# Side-chain swaps in a minibinder against a Mycoplasmatota inorganic pyrophosphatase

Target, inorganic pyrophosphatase from Mycoplasmatota: MKLNVTIEIPKNSNIKYEYDRATKEIMVDRILHGSMVYPHNYGFLKEALDYDGDELDVLVFADQAFQPGIKVPARVLGAMKMIDGGETDTKLLAVIDVDPRYKHINNFKDIPLHWLAEVQDFFENYKNLQNKKVKILGFEDEIWAQKEYEECVLLMKEYGHLKKDEFVTKMMKERPEKYIK

Starting design, a 66-residue minibinder: SEEEDERDEEEHERLSERIEEYAEQMEEAEERGDEEAARRAEELHAEMVEALGEHVSAYVRRKRRQ

Computed backbone of the complex, before any changes:
């Protein structure tokens, strides 16, 4: 599955940029409190609404750091499921689609073990000095990731007009299994 | 140690190959309309994906101790 990802946070950044759907601006949310940096480019899909009320997030593997606000073409390889602040949070795992160095990376099985480990280690620990816990639930392959993407596209079409809090409140009543872990 | 790293990579490769194998079985069963075979392959595929996630978590814990 190929997607265009809007980059928020460049590879190796400790600046947490965030897109605000209401203003359509990217702003500095915070500087990370710890010494860790994002191991890969981090962005979102404008067309997809996740159960946390924000756009569906994507990690994009590449050698380069991409500027905030640009779109990059990416191939989806799988997903990481996690709980952050008591809410389900899904991160798609993808690779840059326009670099011949990565033409051999096409499926979940092509992701090196240590890349998965780096991603897990980062998200488990990057909020330690903020006194916030992140729980990694596990990984999923590209088949699961495609189904999740398609569901999030439908959520955006049906509920994208709702404010974040209204959406989450409605979904906790209708789909409680997405929020309880 | 290099021996532990090699075992970790071998297990990762083994799980990845099983995941691909069950994904192919699921697709083939769906194409021929064999709903029961497709469901069984989907269950096995899901089990291997979960096992790979557990392997990644165990690998992370081992690296943290080294």
């Amino acid at each position: 599955m190929k997607l265009n990802v809007t980059i928020e946070i460049p590879k190796n950044s400790n600046i947490k940029y965030e897109y605000d759907r209401a203003t359509k601006e990217i702003m500095v949310d915070r500087i990370l409190h710890g010494s860790m940096v994002y191991p890969h480019n981090y962005g979102f899909l404008k067309e997809a609404l996740d159960y946390d009320g924000d756009e569906l997030d994507v990690l994009v593997f590449a050698d380069q750091a991409f500027q905030p606000g640009i779109k990059v073409p990416a191939r989806v390889l799988g997903a990481m499921k996690m709980i952050d602040g008591g809410e389900t949070d899904t991160k798609l795992l993808a690779v840059i689609d326009v670099d011949p160095r990565y033409k051999h990376i096409n499926n979940f099985k092509d992701i090196p073990l240590h890349w998965l480990a780096e991603v897990q280690d980062f998200f488990e620990n990057y909020k330690n000095l903020q006194n916030k816990k992140v729980k990694i639930l596990g990984f999923e392959d590209e088949i699961w990731a495609q189904k999740e993407y398609e569901e999030c596209v439908l959520l955006m079409k049906e509920y994208g007009h709702l404010k974040k809090d209204e959406f989450v409140t409605k979904m906790m009543k209708e789909r409680p299994e997405k929020y309880i872990k | 140690s290099e021996e532990e790293d090699e075992r970790d990579e071998e297990e990762h490769e083994r799980l990845s190959e099983r995941i691909e194998e069950y994904a192919e079985q699921m697709e083939e069963a769906e194409e021929r309309g064999d709903e029961e075979a497709a469901r069984r392959a989907e269950e096995l595929h899901a089990e291997m994906v979960e096992a790979l996630g557990e392997h990644v978590s165990a690998y992370v814990r081992r690296k943290r101790r080294q």

The site combines a helical stretch of the target, including Leu113, His114, Leu116, Ala117, Gln120, Asp121 and Glu124, with nearby Phe108 and Lys109 and a segment from Phe139 to Ile143. The binder meets it with two helices. Every swap is made in the binder, and residues numbered above 100 belong to the target.

All structures and binding effects here are computed rather than measured, and may be mistaken. Each variant is built on and compared with the working design, the best so far.

## Tyr59 to Phe

Tyr59, on the binder's second helix, rests against Leu113, His114 and Ala117 and hydrogen-bonds to His114. Should Phe be adopted, the target is predicted to be held more weakly.

The variant has no reliable placement on the target. Phe keeps the ring and lacks only the hydroxyl, which suggests that the bond to His114 matters. Tyr59 stays.

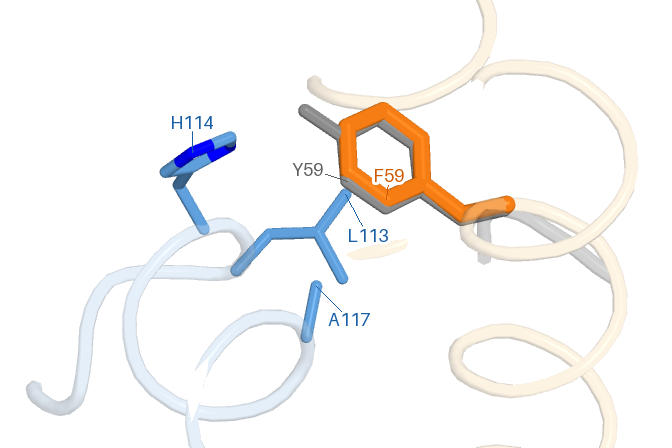
Tyr59 to Phe beside Leu113, His114 and Ala117, with the old side chain gray, the new one orange and the target's residues blue. Each close-up shows one of several predicted models, with close polar atoms joined by dashes; the text counts only contacts that most of the models share.

## His12 to Asp and Ile19 to Tyr

On the first helix, His12 hydrogen-bonds to the backbone of Ile111 and leans on Leu113, while Ile19 grazes Asp141. Set against the working design, this variant shows inferior predicted binding.

Its position is uncertain. Asp normally cannot donate a hydrogen bond as His can, and Tyr needs more room than Ile, so either could be responsible. Neither is kept.

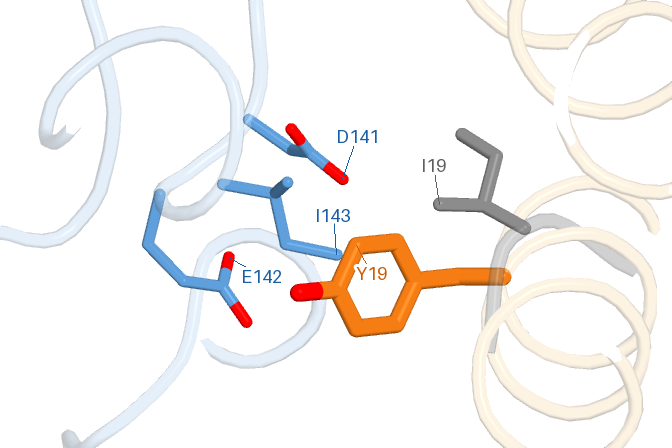
Ile19 to Tyr near Asp141, Glu142 and Ile143, with the variant laid onto the earlier design's pose.

## Ser16 to Arg and Val56 to Ile

Ser16 lies against Lys109, and Val56 sits on Leu116 and Phe139. Engineered into the working design, the pair loosens modelled binding.

No dependable arrangement emerges. Arg may be repelled by Lys109, or the extra carbon of Ile may crowd the hydrophobic patch. Both are dropped.

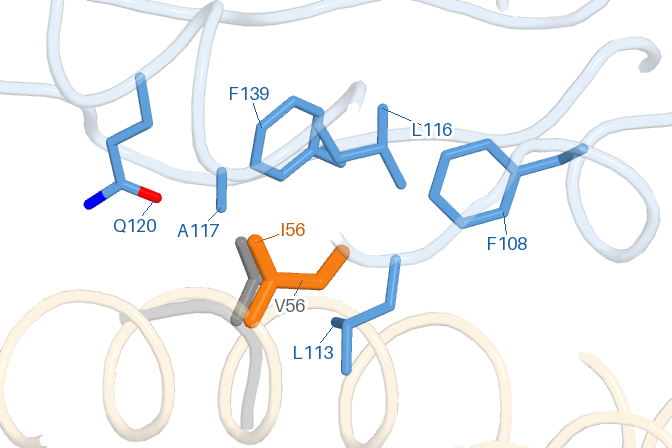
Val56 to Ile among Phe108, Leu113, Leu116, Ala117, Gln120 and Phe139.

## Val49 to Leu and Tyr59 to Arg

Val49, on the second helix, touches Glu140, and Tyr59 covers Leu113, His114 and Ala117. With Leu and Arg introduced, computed affinity falls.

The new contacts cannot be read with confidence. Arg replaces a flat ring with a flexible, charged chain, a plausible cost, although this variant alone cannot separate the swaps. The working design is unchanged.

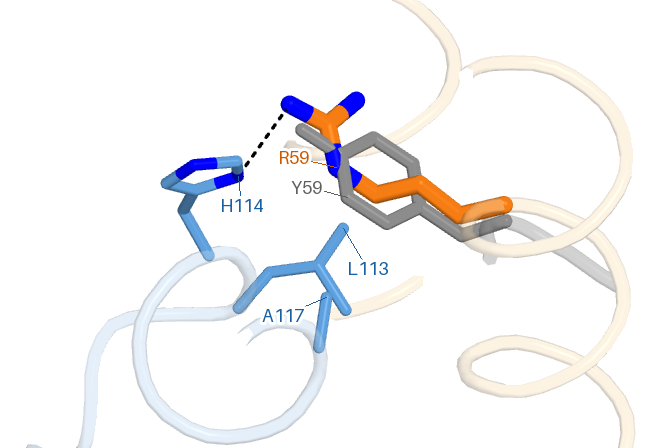
Tyr59 to Arg beside Leu113, His114 and Ala117.

## Tyr59 to Ser and Arg64 to Glu

Tyr59 supplies its packing and its bond to His114, while Arg64 forms salt bridges with Asp121 and Glu124. The prediction for this pair is that binding is sharply down.

The binder finds no clear seat. Ser is probably too short to stand in for Tyr, and Glu brings a negative charge toward an acidic patch. Their shares of the loss are unresolved, and the pair is discarded.

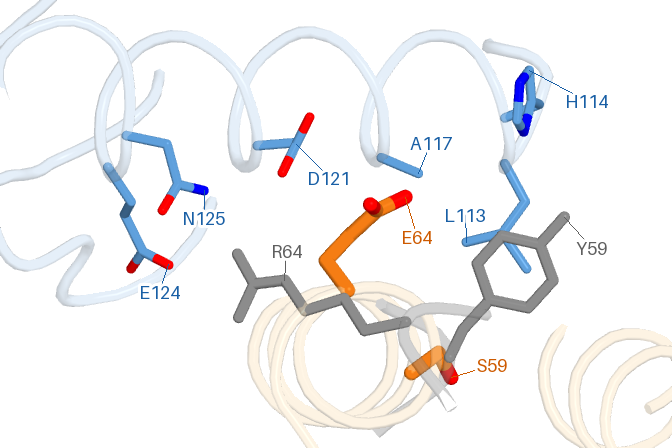
Tyr59 to Ser and Arg64 to Glu, with Leu113, His114, Ala117, Asp121, Glu124 and Asn125.

## Leu52 to Trp and Val56 to Leu

Leu52 meets Phe108, and Val56, a turn along, meets Leu116 and Phe139. With both enlarged, expected affinity decreases relative to the working design.

The placement is doubtful. Both swaps remain hydrophobic, so excess bulk or the wrong shape is the likelier explanation. Leu52 and Val56 remain.

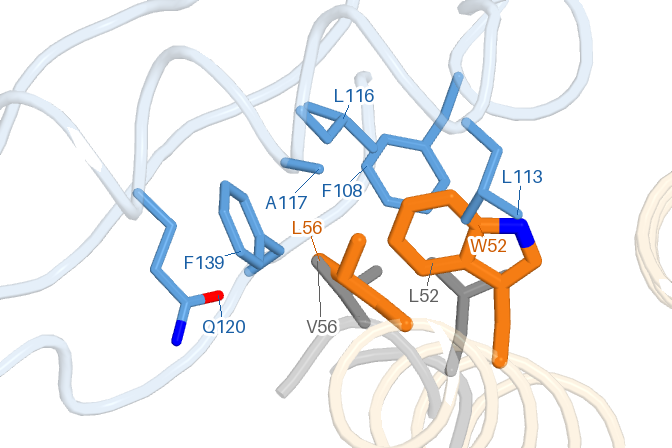
Leu52 to Trp and Val56 to Leu among Phe108, Leu113, Leu116, Ala117, Gln120 and Phe139.

## Glu42 to Asp and Leu52 to Gln

Glu42 has no lasting contact with the target, whereas Leu52 rests on Phe108. Should these swaps be adopted, a weaker hold on the target is expected.

The complex is poorly defined. Gln is the more natural suspect, since it puts a polar amide where hydrocarbon met an aromatic ring, but Asp also favors helices less than Glu. Neither carries forward.

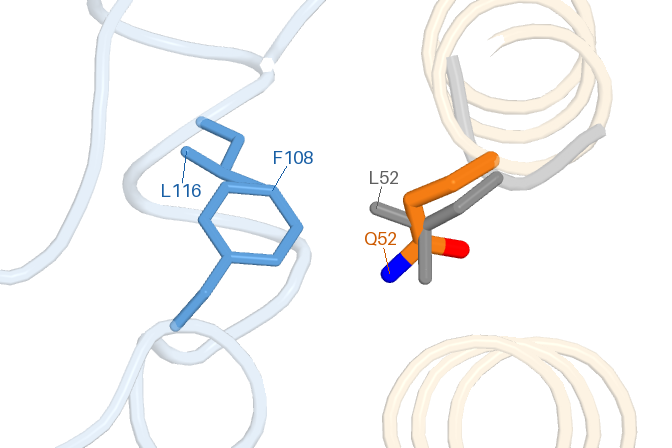
Leu52 to Gln near Phe108 and Leu116.

## His45 to Asn

His45, on the second helix, hydrogen-bonds to Asp141. Compared with the working design, the Asn variant is predicted to be the poorer binder.

It does not settle into a trustworthy position. Asn can donate a hydrogen bond, but it is shorter and may fail to reach Asp141. His45 is retained.

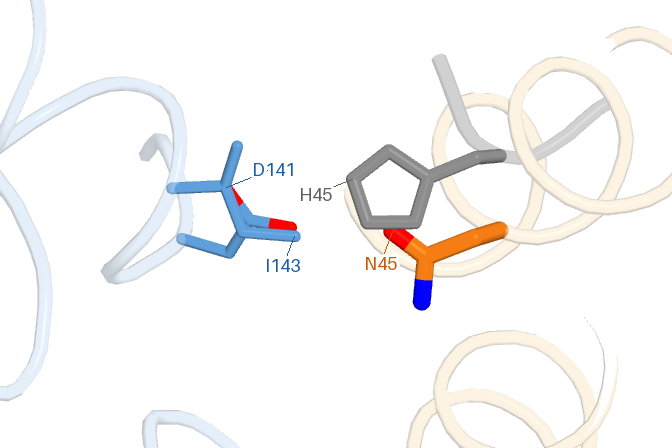
His45 to Asn near Asp141 and Ile143.

## Asp8 to Glu and Ser16 to Arg

Asp8 only brushes Leu113, and Ser16 adjoins Lys109. Built into the working design, these swaps loosen computed binding.

Again the contacts are uncertain. Both variants carrying Arg16 fare worse, consistent with repulsion from Lys109, though neither tests it alone. Both swaps are set aside.

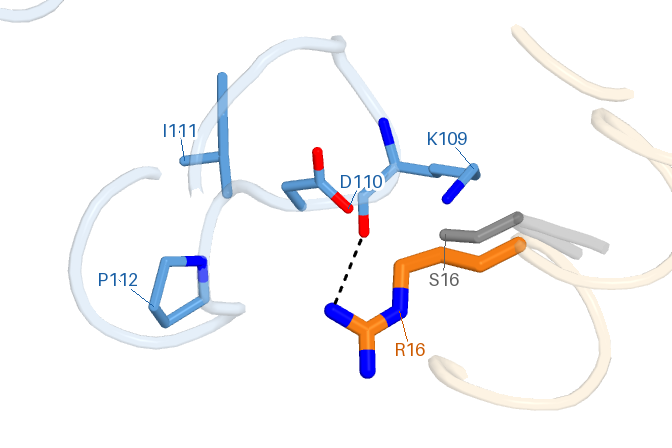
Ser16 to Arg beside Lys109, Asp110, Ile111 and Pro112.

## Asp8 to His

Asp8 sits early in the first helix, at the fringe of Leu113. With His introduced, predicted affinity falls.

No reliable placement results, and so faint an original contact does not explain the loss. Asp8 stays.

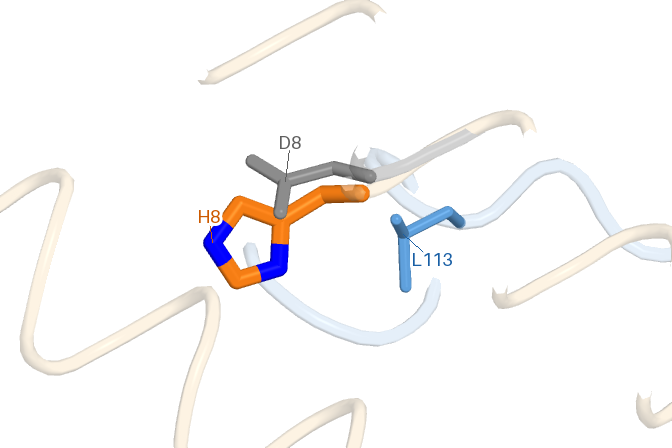
Asp8 to His near Leu113.

## Val49 to Leu

Val49 contacts Glu140, and this time it is changed alone. The computed call for Leu is that binding is up by a large margin.

Leu49 keeps Glu140 and also reaches Phe108 and Asp141. The longer side chain probably fills space that Val leaves open, and Leu also suits a helix better. This points to Arg59 as the liability when the two were paired. Leu49 enters the working design.

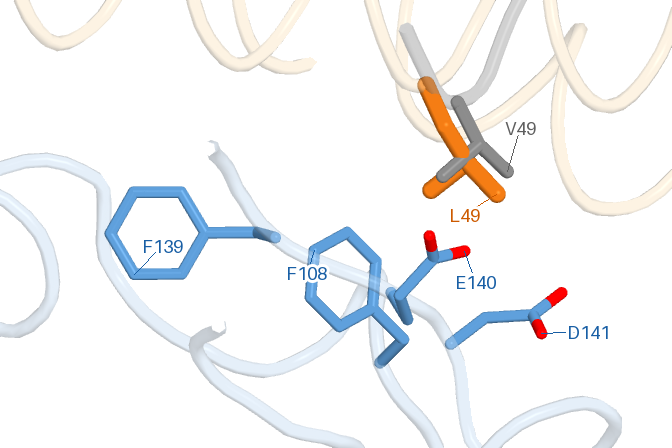
Val49 to Leu among Phe108, Phe139, Glu140 and Asp141.

## Glu20 to Ala and Glu27 to Gln

On the first helix, Glu20 lies against Lys109 and Glu27 skims Ile143. With Ala and Gln in place, modelled affinity increases relative to the working design.

Ala20 only grazes Lys109, and Gln27 is still marginal at Ile143, so contacts do not explain the gain. Shedding negative charge may help an acidic binder approach Glu140 and Asp141. Both swaps carry forward.

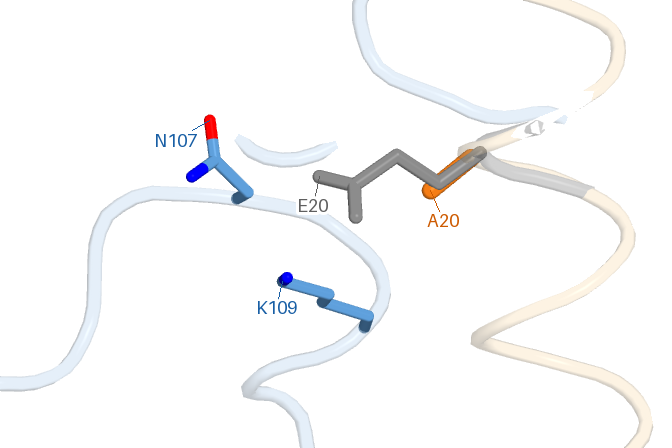
Glu20 to Ala near Asn107 and Lys109.

## Arg64 to Glu

Arg64, near the end of the second helix, pairs with Asp121 and Glu124. Should Glu be adopted, the target is predicted to be held about as tightly.

Glu64 sits close to those like charges, but the binder's Arg61 picks up a salt bridge with Glu124, which may compensate. The result suggests that Ser59 drove the earlier sharp drop, although the background has since changed. Arg64 stays.

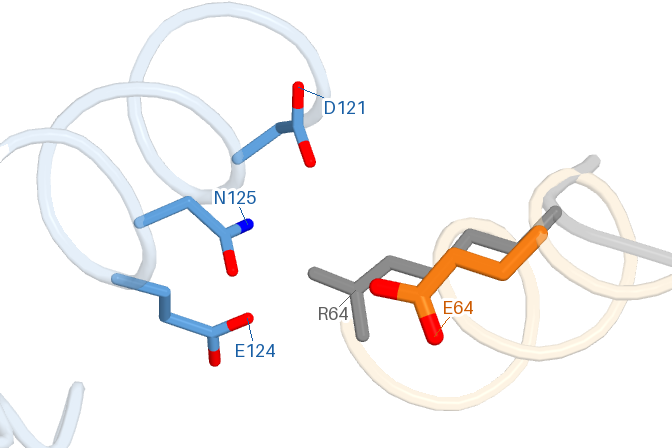
Arg64 to Glu near Asp121, Glu124 and Asn125.

## Glu9 to Val and Ala23 to Gly

In the working design, Glu9 makes only glancing contact with Leu113, as Ala23 does with Asp141 and Ile143. Set against that design, the variant shows superior predicted binding.

Val9 and Gly23 hardly touch the target themselves. However, the binder's Met26 and Gln27 now settle against Ile143, while its His55 leaves Leu113. Removing the methyl at 23 may let the first helix draw closer, though neither swap is isolated. Both join the working design.

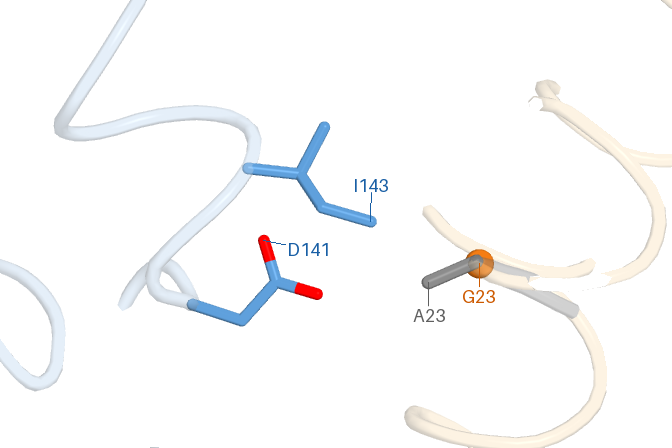
Ala23 to Gly near Asp141 and Ile143.

## Arg64 to Asn

Arg64 still bridges to Asp121 and Glu124. Engineered into the working design, Asn leaves expected binding about the same.

Asn64 hydrogen-bonds to Asp121 in place of the salt bridges. With positive, negative and neutral residues all tolerated, this position seems to contribute little, perhaps because water screens its charge. The swap is not adopted.

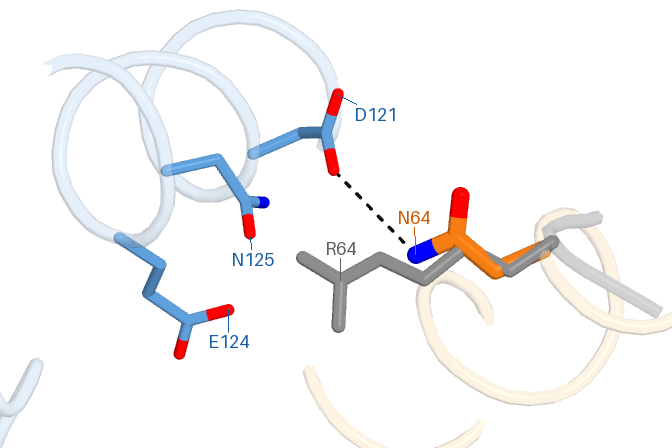
Arg64 to Asn near Asp121, Glu124 and Asn125.

## His45 to Lys and Ser57 to Lys

His45 hydrogen-bonds to Asp141, and Ser57 to Gln120. With both lysines introduced, predicted affinity holds roughly steady.

Lys45 lies against Asp141 and forms a salt bridge with it, while Lys57 merely brushes Gln120, Ile136 and Leu137. Leu49 loses contact with Asp141, and Leu52 with Phe139. Gains and losses may cancel, and the working design stands.

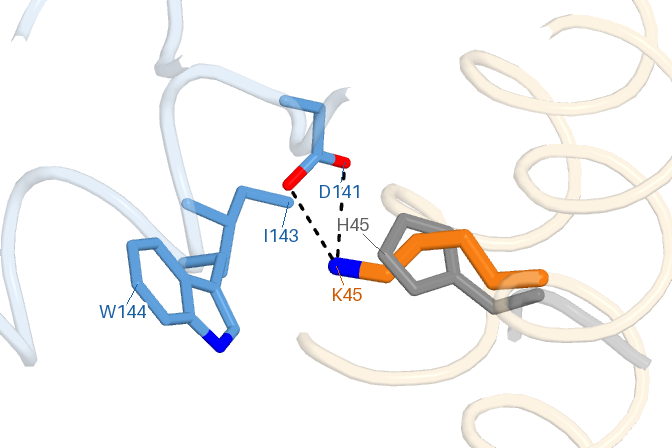
His45 to Lys near Asp141, Ile143 and Trp144.

## The resulting design

Best design overall: SEEEDERDVEEHERLSERIAEYGEQMQEAEERGDEEAARRAEELHAEMLEALGEHVSAYVRRKRRQ

It carries Glu9 to Val, Glu20 to Ala, Ala23 to Gly, Glu27 to Gln and Val49 to Leu. Its predicted binding is far better than the starting design's, and its interface is modelled with confidence.

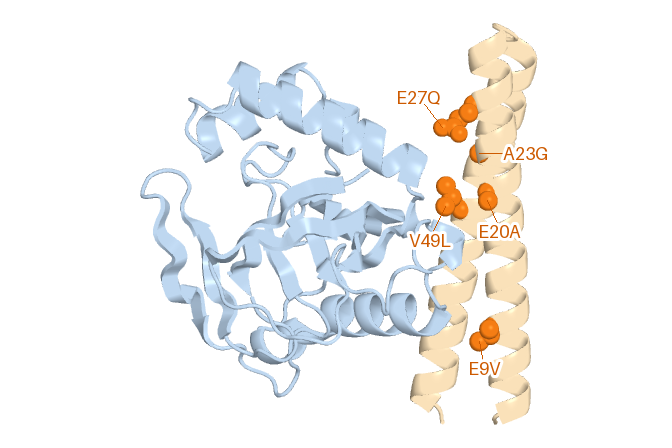
The whole final complex, with the target pale blue, the binder pale orange and the side chains that differ from the start as orange spheres.

## What the target wants

The predictions favor a fitted hydrophobic strip on the binder's second helix: Leu49 against Phe108, Glu140 and Asp141, Leu52 against Phe108 and Phe139, and Val56 against Leu116 and Phe139. Leu49 is the clearest single gain. Variants with Trp or Gln at 52, or Ile or Leu at 56, fare worse, though always alongside another swap.

Position 59 appears to need both the ring and the hydroxyl of Tyr, for Leu113, His114 and Ala117. Position 45 seems to need a donor long enough to reach Asp141: His serves, Lys may, and Asn is disfavored. Position 64 is permissive despite its salt bridges.

On the first helix, evidence mostly from paired swaps favors keeping His12 at the Ile111 backbone, small residues at 20 and 23, less negative charge, and Met26 and Gln27 against Ile143. The predictions argue against His at 8 and, less firmly, against Arg at 16 beside Lys109.